The target was a CheY-like chemotaxis protein from Rufibacter, possibly a single domain of it.

Target sequence: MRKLESILLVDDDPTSLFIAKNIVKRHQVAERIFAAHSGVEAIQLLRSACGKGQDSIICPTLVMVDVRMPDMDGFQFVEAMRALTAPIVPVVAMLSSHDYDRDKKKAKHLGIEAFLQKPLTGESFREFLLSAGLTSGIK

Starting minibinder: SPNDDAIVKAALRDDDVLAVALVAAFRNGNKELLEKLVKAVRKNGTKDNKEILKDLLKIFKDLEKKKQ

Predicted structure:
């Protein structure tokens, strides 16, 4: 089984973030799990993790981000992340609990193919891993 | 309620279900279900169940402080 090196979870709601961390931890799919409570905090982590020569943090291969966050929403975050990490692009899954169909259409126009309904569940996470080709560690 | 009892049994057998059930009960103001889940975990929960409960109760307490 090959684990992902690291996963970054981004959500300003601490209960949603806890659920996601619990699911990712239980499925043992990553060596490291990082969490950020805002898009801005997440960008700072990515600068540190995906920089060259100085970081001790491995650049996340999967980023799971909430759509609705104050100041920098999930869509703004994805655009900033892509500008920062190019040409390397982590796999992105977006999570939404509100306006699902509208947000899904916007995600599709931005080339975000992984779009999940909140709350994240073990089943929906496994289905996502299969669809994204990240299945080598699925039980 | 029979539905609540089924949720509690499922939650004790699956940490993902436990976390989701606790959060849903808290967010919906379902104090009865929340109390049943807490009691069941304390009485019959695994070590992992108890750790999830401890962590979530701290989060719930912090969130209630911000509202009040």
């Amino acid at each position: 089984m090959r684990k992902l090196e690291s996963i970054l979870l981004v959500d300003d709601d601490p209960t949603s973030l806890f659920i996601a961390k619990n699911i990712v931890k239980r499925h043992q799919v990553a060596e490291r799990i990082f969490a950020a409570h805002s898009g801005v905090e997440a960008i700072q982590l990515l600068r540190s993790a995906c920089g060259k020569g100085q970081d001790s943090i491995i650049c996340p291969t999967l980023v799971m981000v909430d759509v609705r966050m104050p100041d920098m929403d999930g869509f703004q975050f994805v655009e900033a992340m892509r500008a920062l990490t190019a040409p390397i692009v982590p796999v992105v899954a977006m999570l939404s609990s509100h306006d699902y169909d509208r947000d899904k259409k916007k995600a599709k126009h931005l080339g975000i193919e992984a779009f999940l309904q909140k709350p994240l569940t073990g089943e929906s996470f496994r289905e996502f891993l299969l669809s994204a080709g990240l299945t080598s560690g699925i039980k | 309620s029979p539905n609540d009892d089924a949720i509690v049994k499922a939650a004790l057998r699956d940490d993902d279900v436990l976390a989701v059930a606790l959060v849903a009960a808290f967010r919906n103001g379902n104090k009865e279900l929340l109390e049943k889940l807490v009691k069941a975990v304390r009485k019959n929960g695994t070590k992992d169940n108890k750790e999830i409960l401890k962590d979530l109760l701290k989060i719930f307490k912090d969130l209630e402080k911000k509202k009040q």

All structures and effects on binding described here came from computational prediction, and none was measured.

The first mutant changed the binder's valine 23 to alanine. Val23, in helix 2, had packed against the target's Thr15 and Ile19. The prediction placed this mutant far below the starting design, which remained the incumbent. No reliable binding pose emerged, probably because alanine's lone methyl group left a gap where the branched valine had fitted.

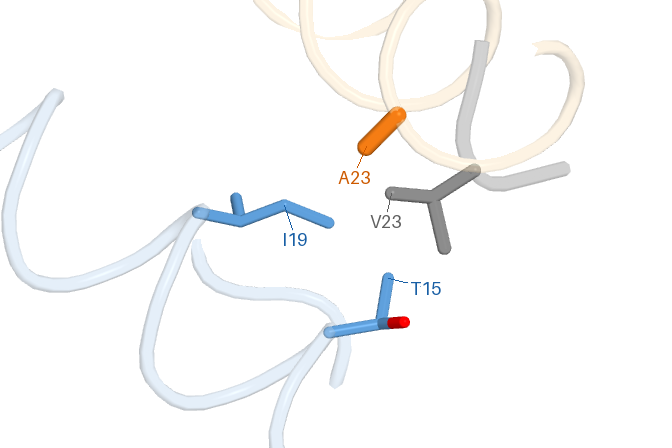
Valine 23 to alanine beside the target's Thr15 and Ile19, with the old side chain gray, the new one orange and target residues blue. In every panel, a dashed line is a polar contact in that particular model; the description keeps to bonds found in a majority of the models.

Next, aspartate 14 to serine was paired with leucine 56 to glutamate. Asp14, in a loop, had grazed the target's Arg26, while Leu56 in helix 4 lay against its Phe18. The pair was predicted to hurt binding badly, and the complex could not be modelled with confidence. Burying a carboxylate against an aromatic ring seemed the likelier cause, though neither mutation was tested alone.

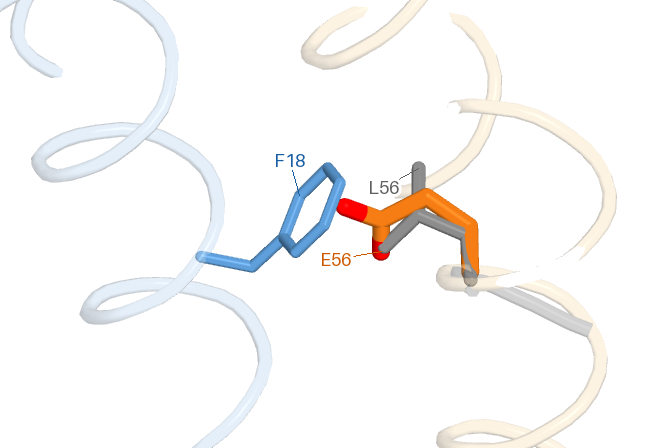
Leucine 56 to glutamate near the target's Phe18, overlaid on the earlier design's pose.

Glutamate 32 to valine altered a helix 3 residue with no stable contact to the target. Predicted affinity held about steady, and the incumbent stayed. Valine made no lasting contact either, so the lost charge apparently mattered little.

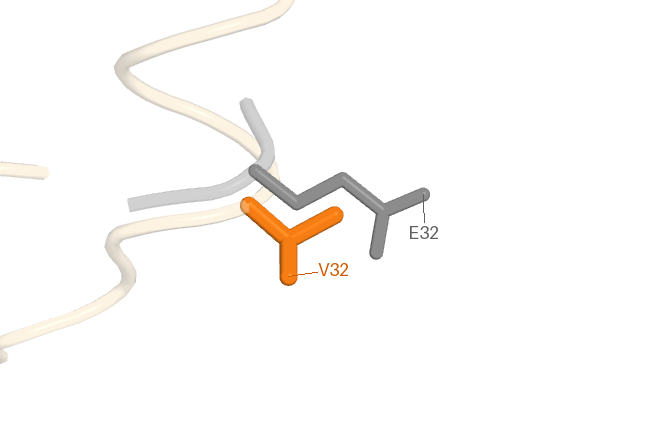
Glutamate 32 to valine, with no target residue close enough to draw.

Arginine 27 to lysine came next. In helix 2, Arg27 had formed a salt bridge with the target's Asp13 and a hydrogen bond to its Thr15. The mutant ranked above the incumbent in the prediction and replaced it. Lysine kept both interactions, so the contacts did not explain the gain; its slimmer tip may have fitted more easily.

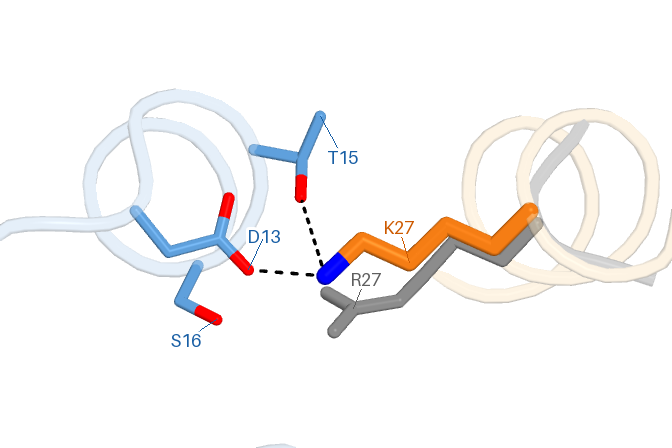
Arginine 27 to lysine beside the target's Asp13, Thr15 and Ser16.

Isoleucine 52 to lysine and leucine 63 to valine were combined in helix 4, where the original residues had packed on the target's Phe18 and Pro14, respectively. Together they were expected to weaken binding severely, and both were dropped. Lys52 still lay on Phe18 and also packed against and hydrogen-bonded to the target's Asn22, but Val63 scarcely reached Pro14, and the binder's Asp16 lost its packing on the target's Ile23. Either a charge beside the ring or the shorter side chain at 63 could have been responsible.

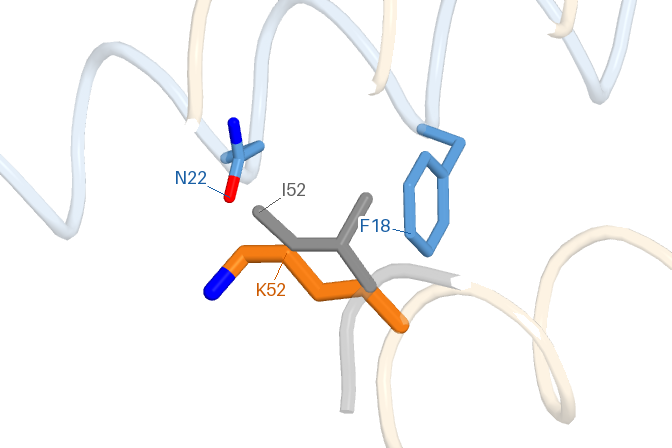
Isoleucine 52 to lysine beside the target's Phe18 and Asn22.

Threonine 46 to aspartate changed a loop residue that had no persistent contact with the target. Computed affinity was essentially unchanged, and the mutation was not kept. Aspartate also stayed clear of the target, presumably leaving its charge in solvent.

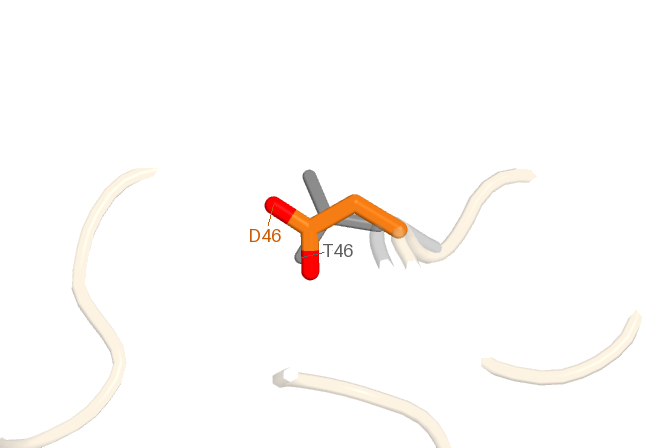
Threonine 46 to aspartate, with no target residue nearby.

Isoleucine 52 to tyrosine put an aromatic ring in place of the aliphatic side chain resting on the target's Phe18. The prediction put it below the incumbent. Tyr52 packed on both Phe18 and Asn22, and the binder's Asp16 gained a hydrogen bond to the backbone of the target's Gly122, while the binder's Val20 lost the target's Ile19. These distant changes suggested that the bulkier ring had nudged the binder into a poorer fit.

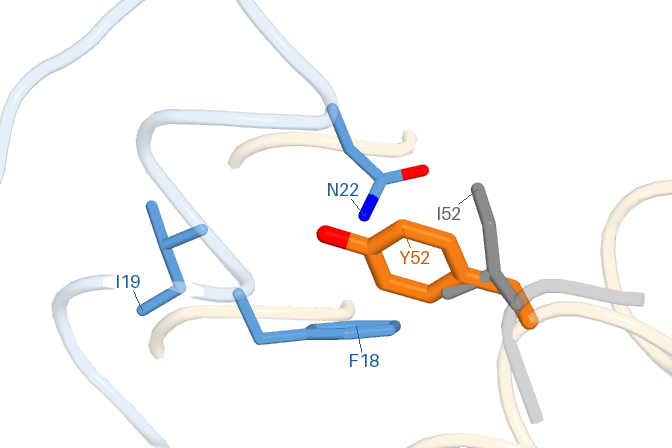
Isoleucine 52 to tyrosine among the target's Phe18, Ile19 and Asn22.

Aspartate 48 to glutamate lengthened a helix 4 side chain that had made no steady target contact. It seemed not to matter for predicted binding, and the incumbent stood. Glu48 did form a salt bridge with the target's Arg26, but an exposed ion pair often barely repays the cost of shedding water.

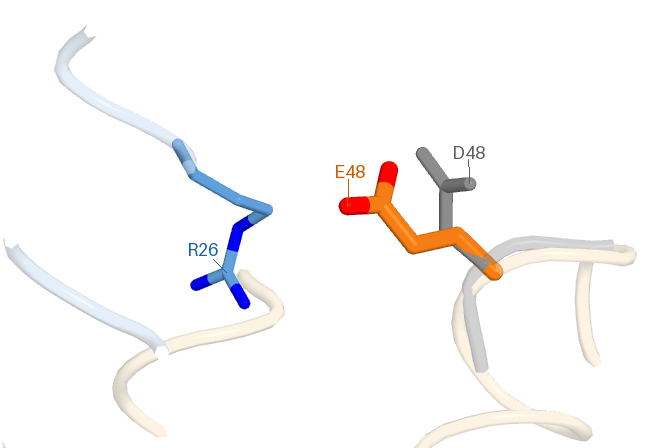
Aspartate 48 to glutamate near the target's Arg26.

Lysine 27 to tyrosine was then tried with leucine 63 to valine. Lys27 had bonded to the target's Asp13 and Thr15, and Leu63 had covered its Pro14. Predicted affinity fell steeply, and no dependable pose was found. Tyrosine could not supply the charge for the salt bridge, although Val63, already part of another poor mutant, may have shared the blame.

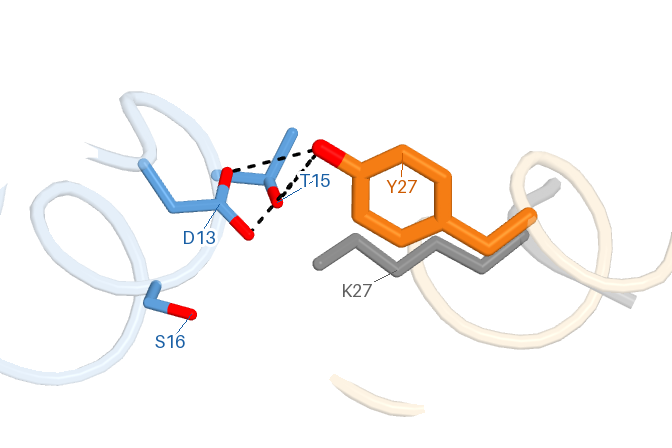
Lysine 27 to tyrosine beside the target's Asp13, Thr15 and Ser16.

Another mutant joined aspartate 14 to glycine with alanine 19 to valine. In the incumbent, Asp14 formed a salt bridge with the target's Arg26, and Ala19 in helix 2 just brushed its Phe18, Ile19 and Asn22. The pair was computed to rank below the incumbent. Val19 packed against those residues and the binder's Asp48 picked up Arg26, but Gly14 made no lasting contact. The binder's Asp16 also lost the target's Ile23 and Arg26, and its Val20 lost the target's Ile19. Glycine may have loosened the loop, or the rigid, branched valine may have displaced helix 2.

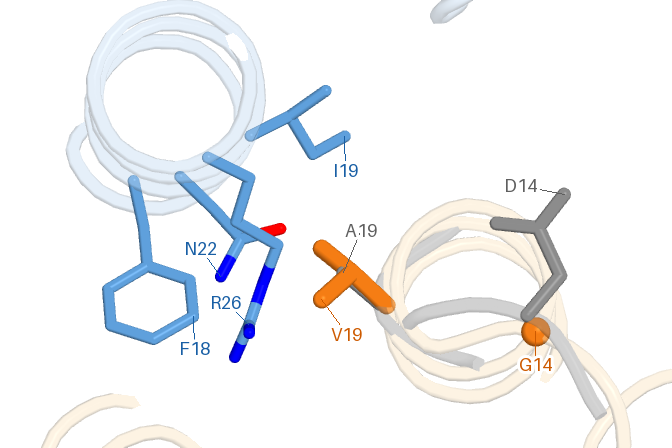
Alanine 19 to valine and aspartate 14 to glycine, with the target's Phe18, Ile19, Asn22 and Arg26.

Aspartate 16 to serine shortened a helix 2 residue that had packed on the target's Ile23 and paired with its Arg26. The predicted effect on binding was negligible, and Asp16 was retained. Serine only skimmed the target's Asn22 and Ile23, so the salt bridge appeared dispensable, perhaps because the binder's Asp15 also engaged Arg26.

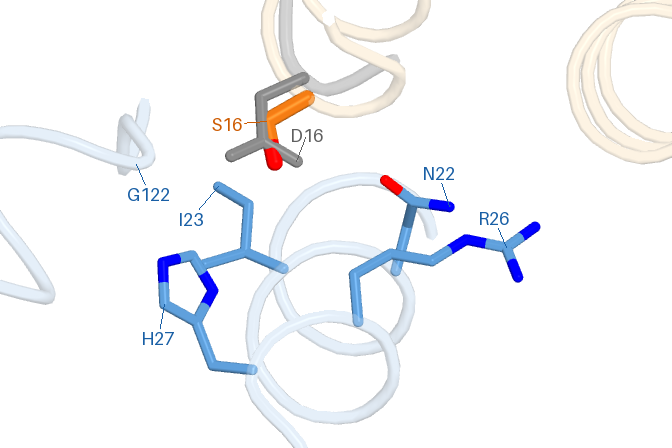
Aspartate 16 to serine among the target's Asn22, Ile23, Arg26, His27 and Gly122.

Aspartate 16 to phenylalanine, at that same site by Ile23 and Arg26, was combined with leucine 56 to isoleucine, over the target's Phe18. Modelled affinity declined sharply. Phe16 kept Ile23 without the salt bridge, and Ile56 kept Phe18, but the binder's Val20 and Phe60 came away from the target's Ile19 and Thr15. Since serine had done without the salt bridge, poor fit of the ring or of isoleucine's branch was the more plausible explanation.

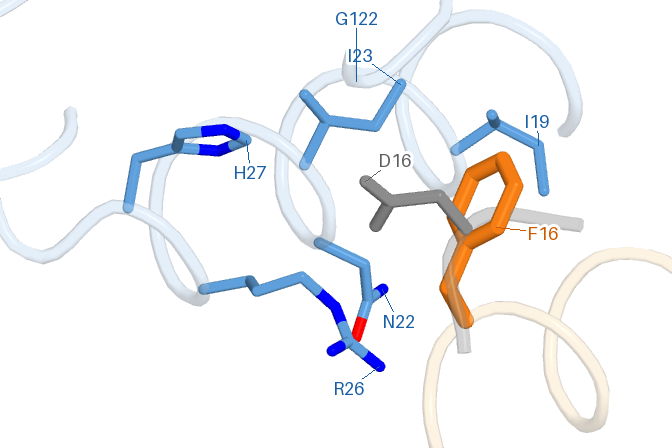
Aspartate 16 to phenylalanine among the target's Ile19, Asn22, Ile23, Arg26, His27 and Gly122.

Aspartate 16 to glutamate came with alanine 19 to methionine. Asp16 had engaged the target's Ile23 and Arg26, while Ala19 had hardly reached its Phe18, Ile19 and Asn22. The prediction placed the pair above the incumbent, and both mutations were carried forward. Glu16 gave up Arg26, packed on the target's Ile23 and Thr121, and hydrogen-bonded to the backbone of its Gly122. Met19 packed against the residues alanine had merely brushed, though the binder's Val20 left the target's Ile19. Glutamate's reach and methionine's flexible, nonpolar chain could each have helped, but their contributions were never separated.

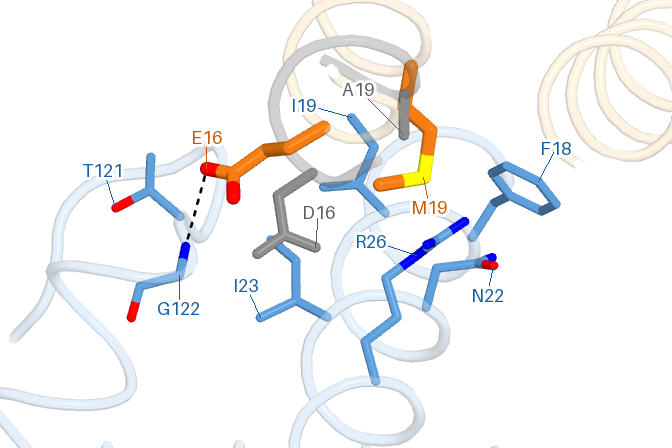
Aspartate 16 to glutamate and alanine 19 to methionine, with the target's Phe18, Ile19, Asn22, Ile23, Arg26, Thr121 and Gly122.

Valine 38 to threonine in helix 3 and lysine 67 to arginine in helix 4 involved residues with no stable target contacts. The pair seemed to make no difference to predicted binding and was left out. Both replacements were modest changes and likewise stayed off the interface.

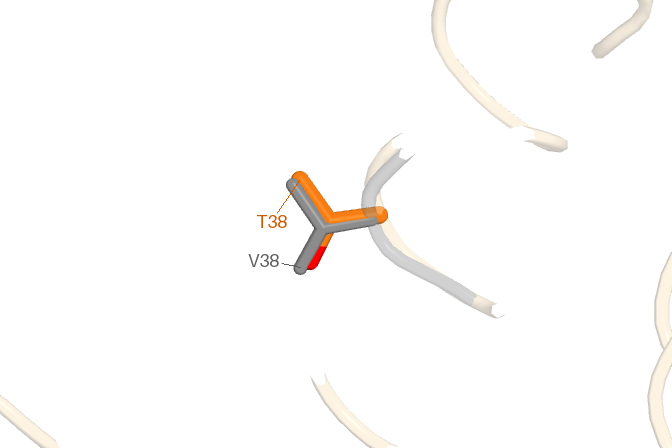
Valine 38 to threonine, with no target residue in range.

Lysine 27 to alanine was paired with aspartate 55 to arginine. Lys27 had held the salt bridge to the target's Asp13, and Asp55 in helix 4 had rested against its Phe18. Expected affinity dropped a long way, with no trustworthy pose. Losing the salt bridge was a plausible cause, but the bulk and reversed charge of Arg55 could also have contributed.

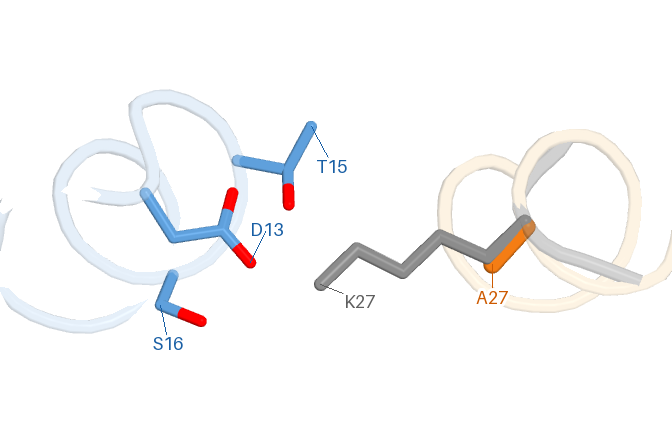
Lysine 27 to alanine near the target's Asp13, Thr15 and Ser16, overlaid on the earlier design's pose.

Lysine 27 to leucine, on its own, swapped the partner of the target's Asp13 for a hydrocarbon side chain. It was computed to lie far below the incumbent, and the binder found no convincing placement. With no second mutation involved, this was the clearest sign that the site needed a positive charge, which lysine and arginine had both provided.

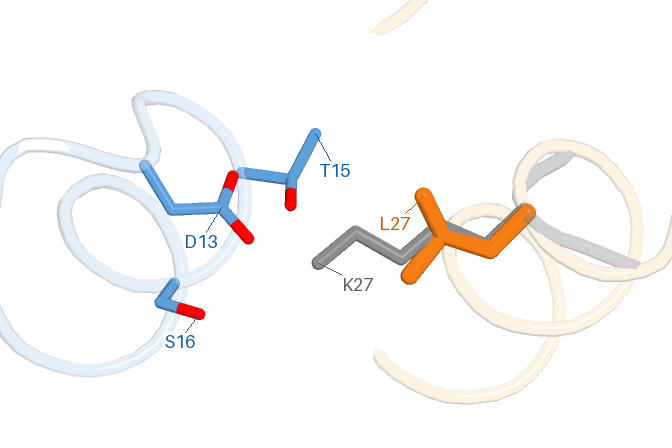
Lysine 27 to leucine near the target's Asp13, Thr15 and Ser16, overlaid on the earlier design's pose.

Glutamate 16 to arginine reversed the charge of the residue that touched the target's Ile23, Thr121 and Gly122 backbone. It was predicted to damage binding heavily. Arg16 retained only the packing on Ile23. Its long cationic side chain probably fitted poorly there and was repelled by the target's nearby Arg26.

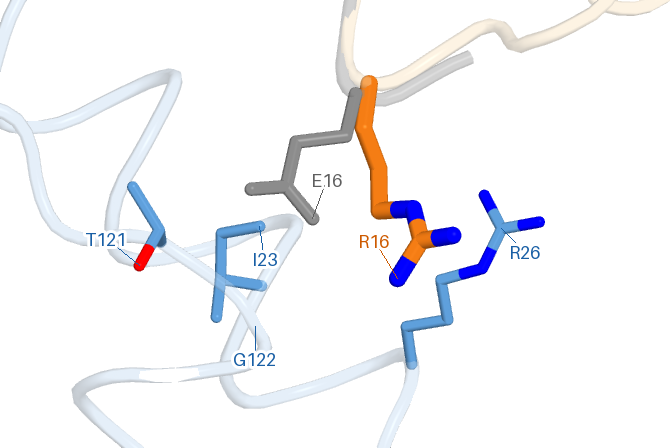
Glutamate 16 to arginine among the target's Ile23, Arg26, Thr121 and Gly122.

Aspartate 14 to asparagine neutralized a loop residue that by then had no steady hold on the target. Predicted affinity stayed about the same, and the incumbent was kept. Asn14 made no stable contact either, suggesting that the charge was unnecessary in this design.

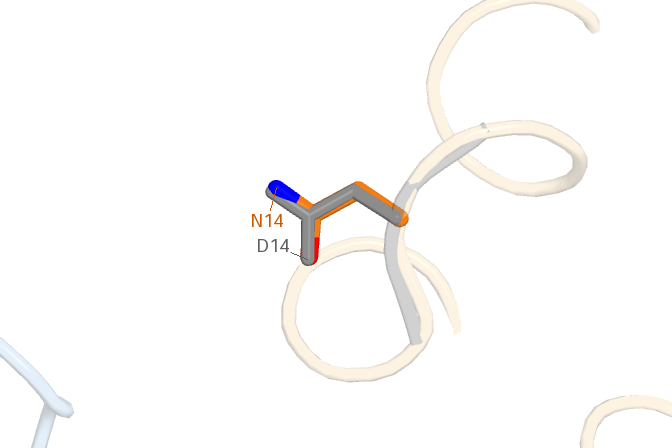
Aspartate 14 to asparagine, with no target residue close enough to show.

The best design therefore carried arginine 27 to lysine, aspartate 16 to glutamate and alanine 19 to methionine. It was predicted to bind far better than the starting design, with a confidently modelled interface.

Final minibinder: SPNDDAIVKAALRDDEVLMVALVAAFKNGNKELLEKLVKAVRKNGTKDNKEILKDLLKIFKDLEKKKQ

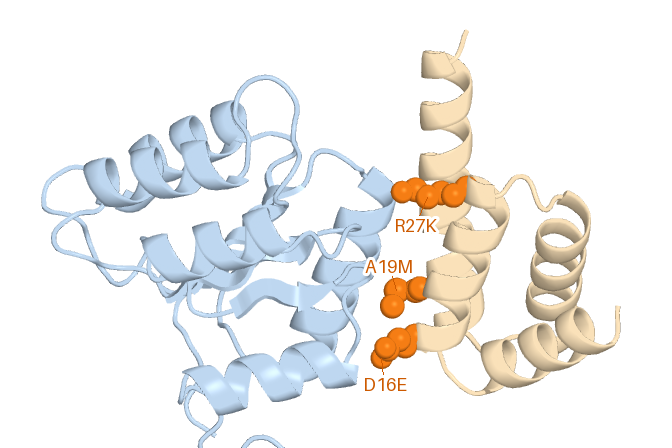
The whole final complex, with the target pale blue, the binder pale orange and the side chains that differ from the start as orange spheres.

The predictions favored a closely fitted, mostly nonpolar face on binder helices 2 and 4. Val23 covered the target's Thr15 and Ile19, and Met19 its Phe18, Ile19 and Asn22, while Val20 settled on its Pro119. From helix 4, Ile52, Asp55, Leu56 and Ile59 surrounded the target's Phe18, Ile59 and Leu63 met its Pro14, and Phe60 met its Thr15. At the edges, the predictions preferred a cation at binder position 27 for the target's Asp13, lysine more than arginine. Glutamate at 16, alongside Met19, reached the target's Gly122 backbone, and Asp15 paired with its Arg26.

They disfavored shrinking Val23, removing the charge at 27, and placing tyrosine at 52 or arginine at 16. New charges beside Phe18 and valine at 63 also looked risky, though these were seen only in double mutants. An extra salt bridge to Arg26 and mutations away from the interface brought no predicted gain.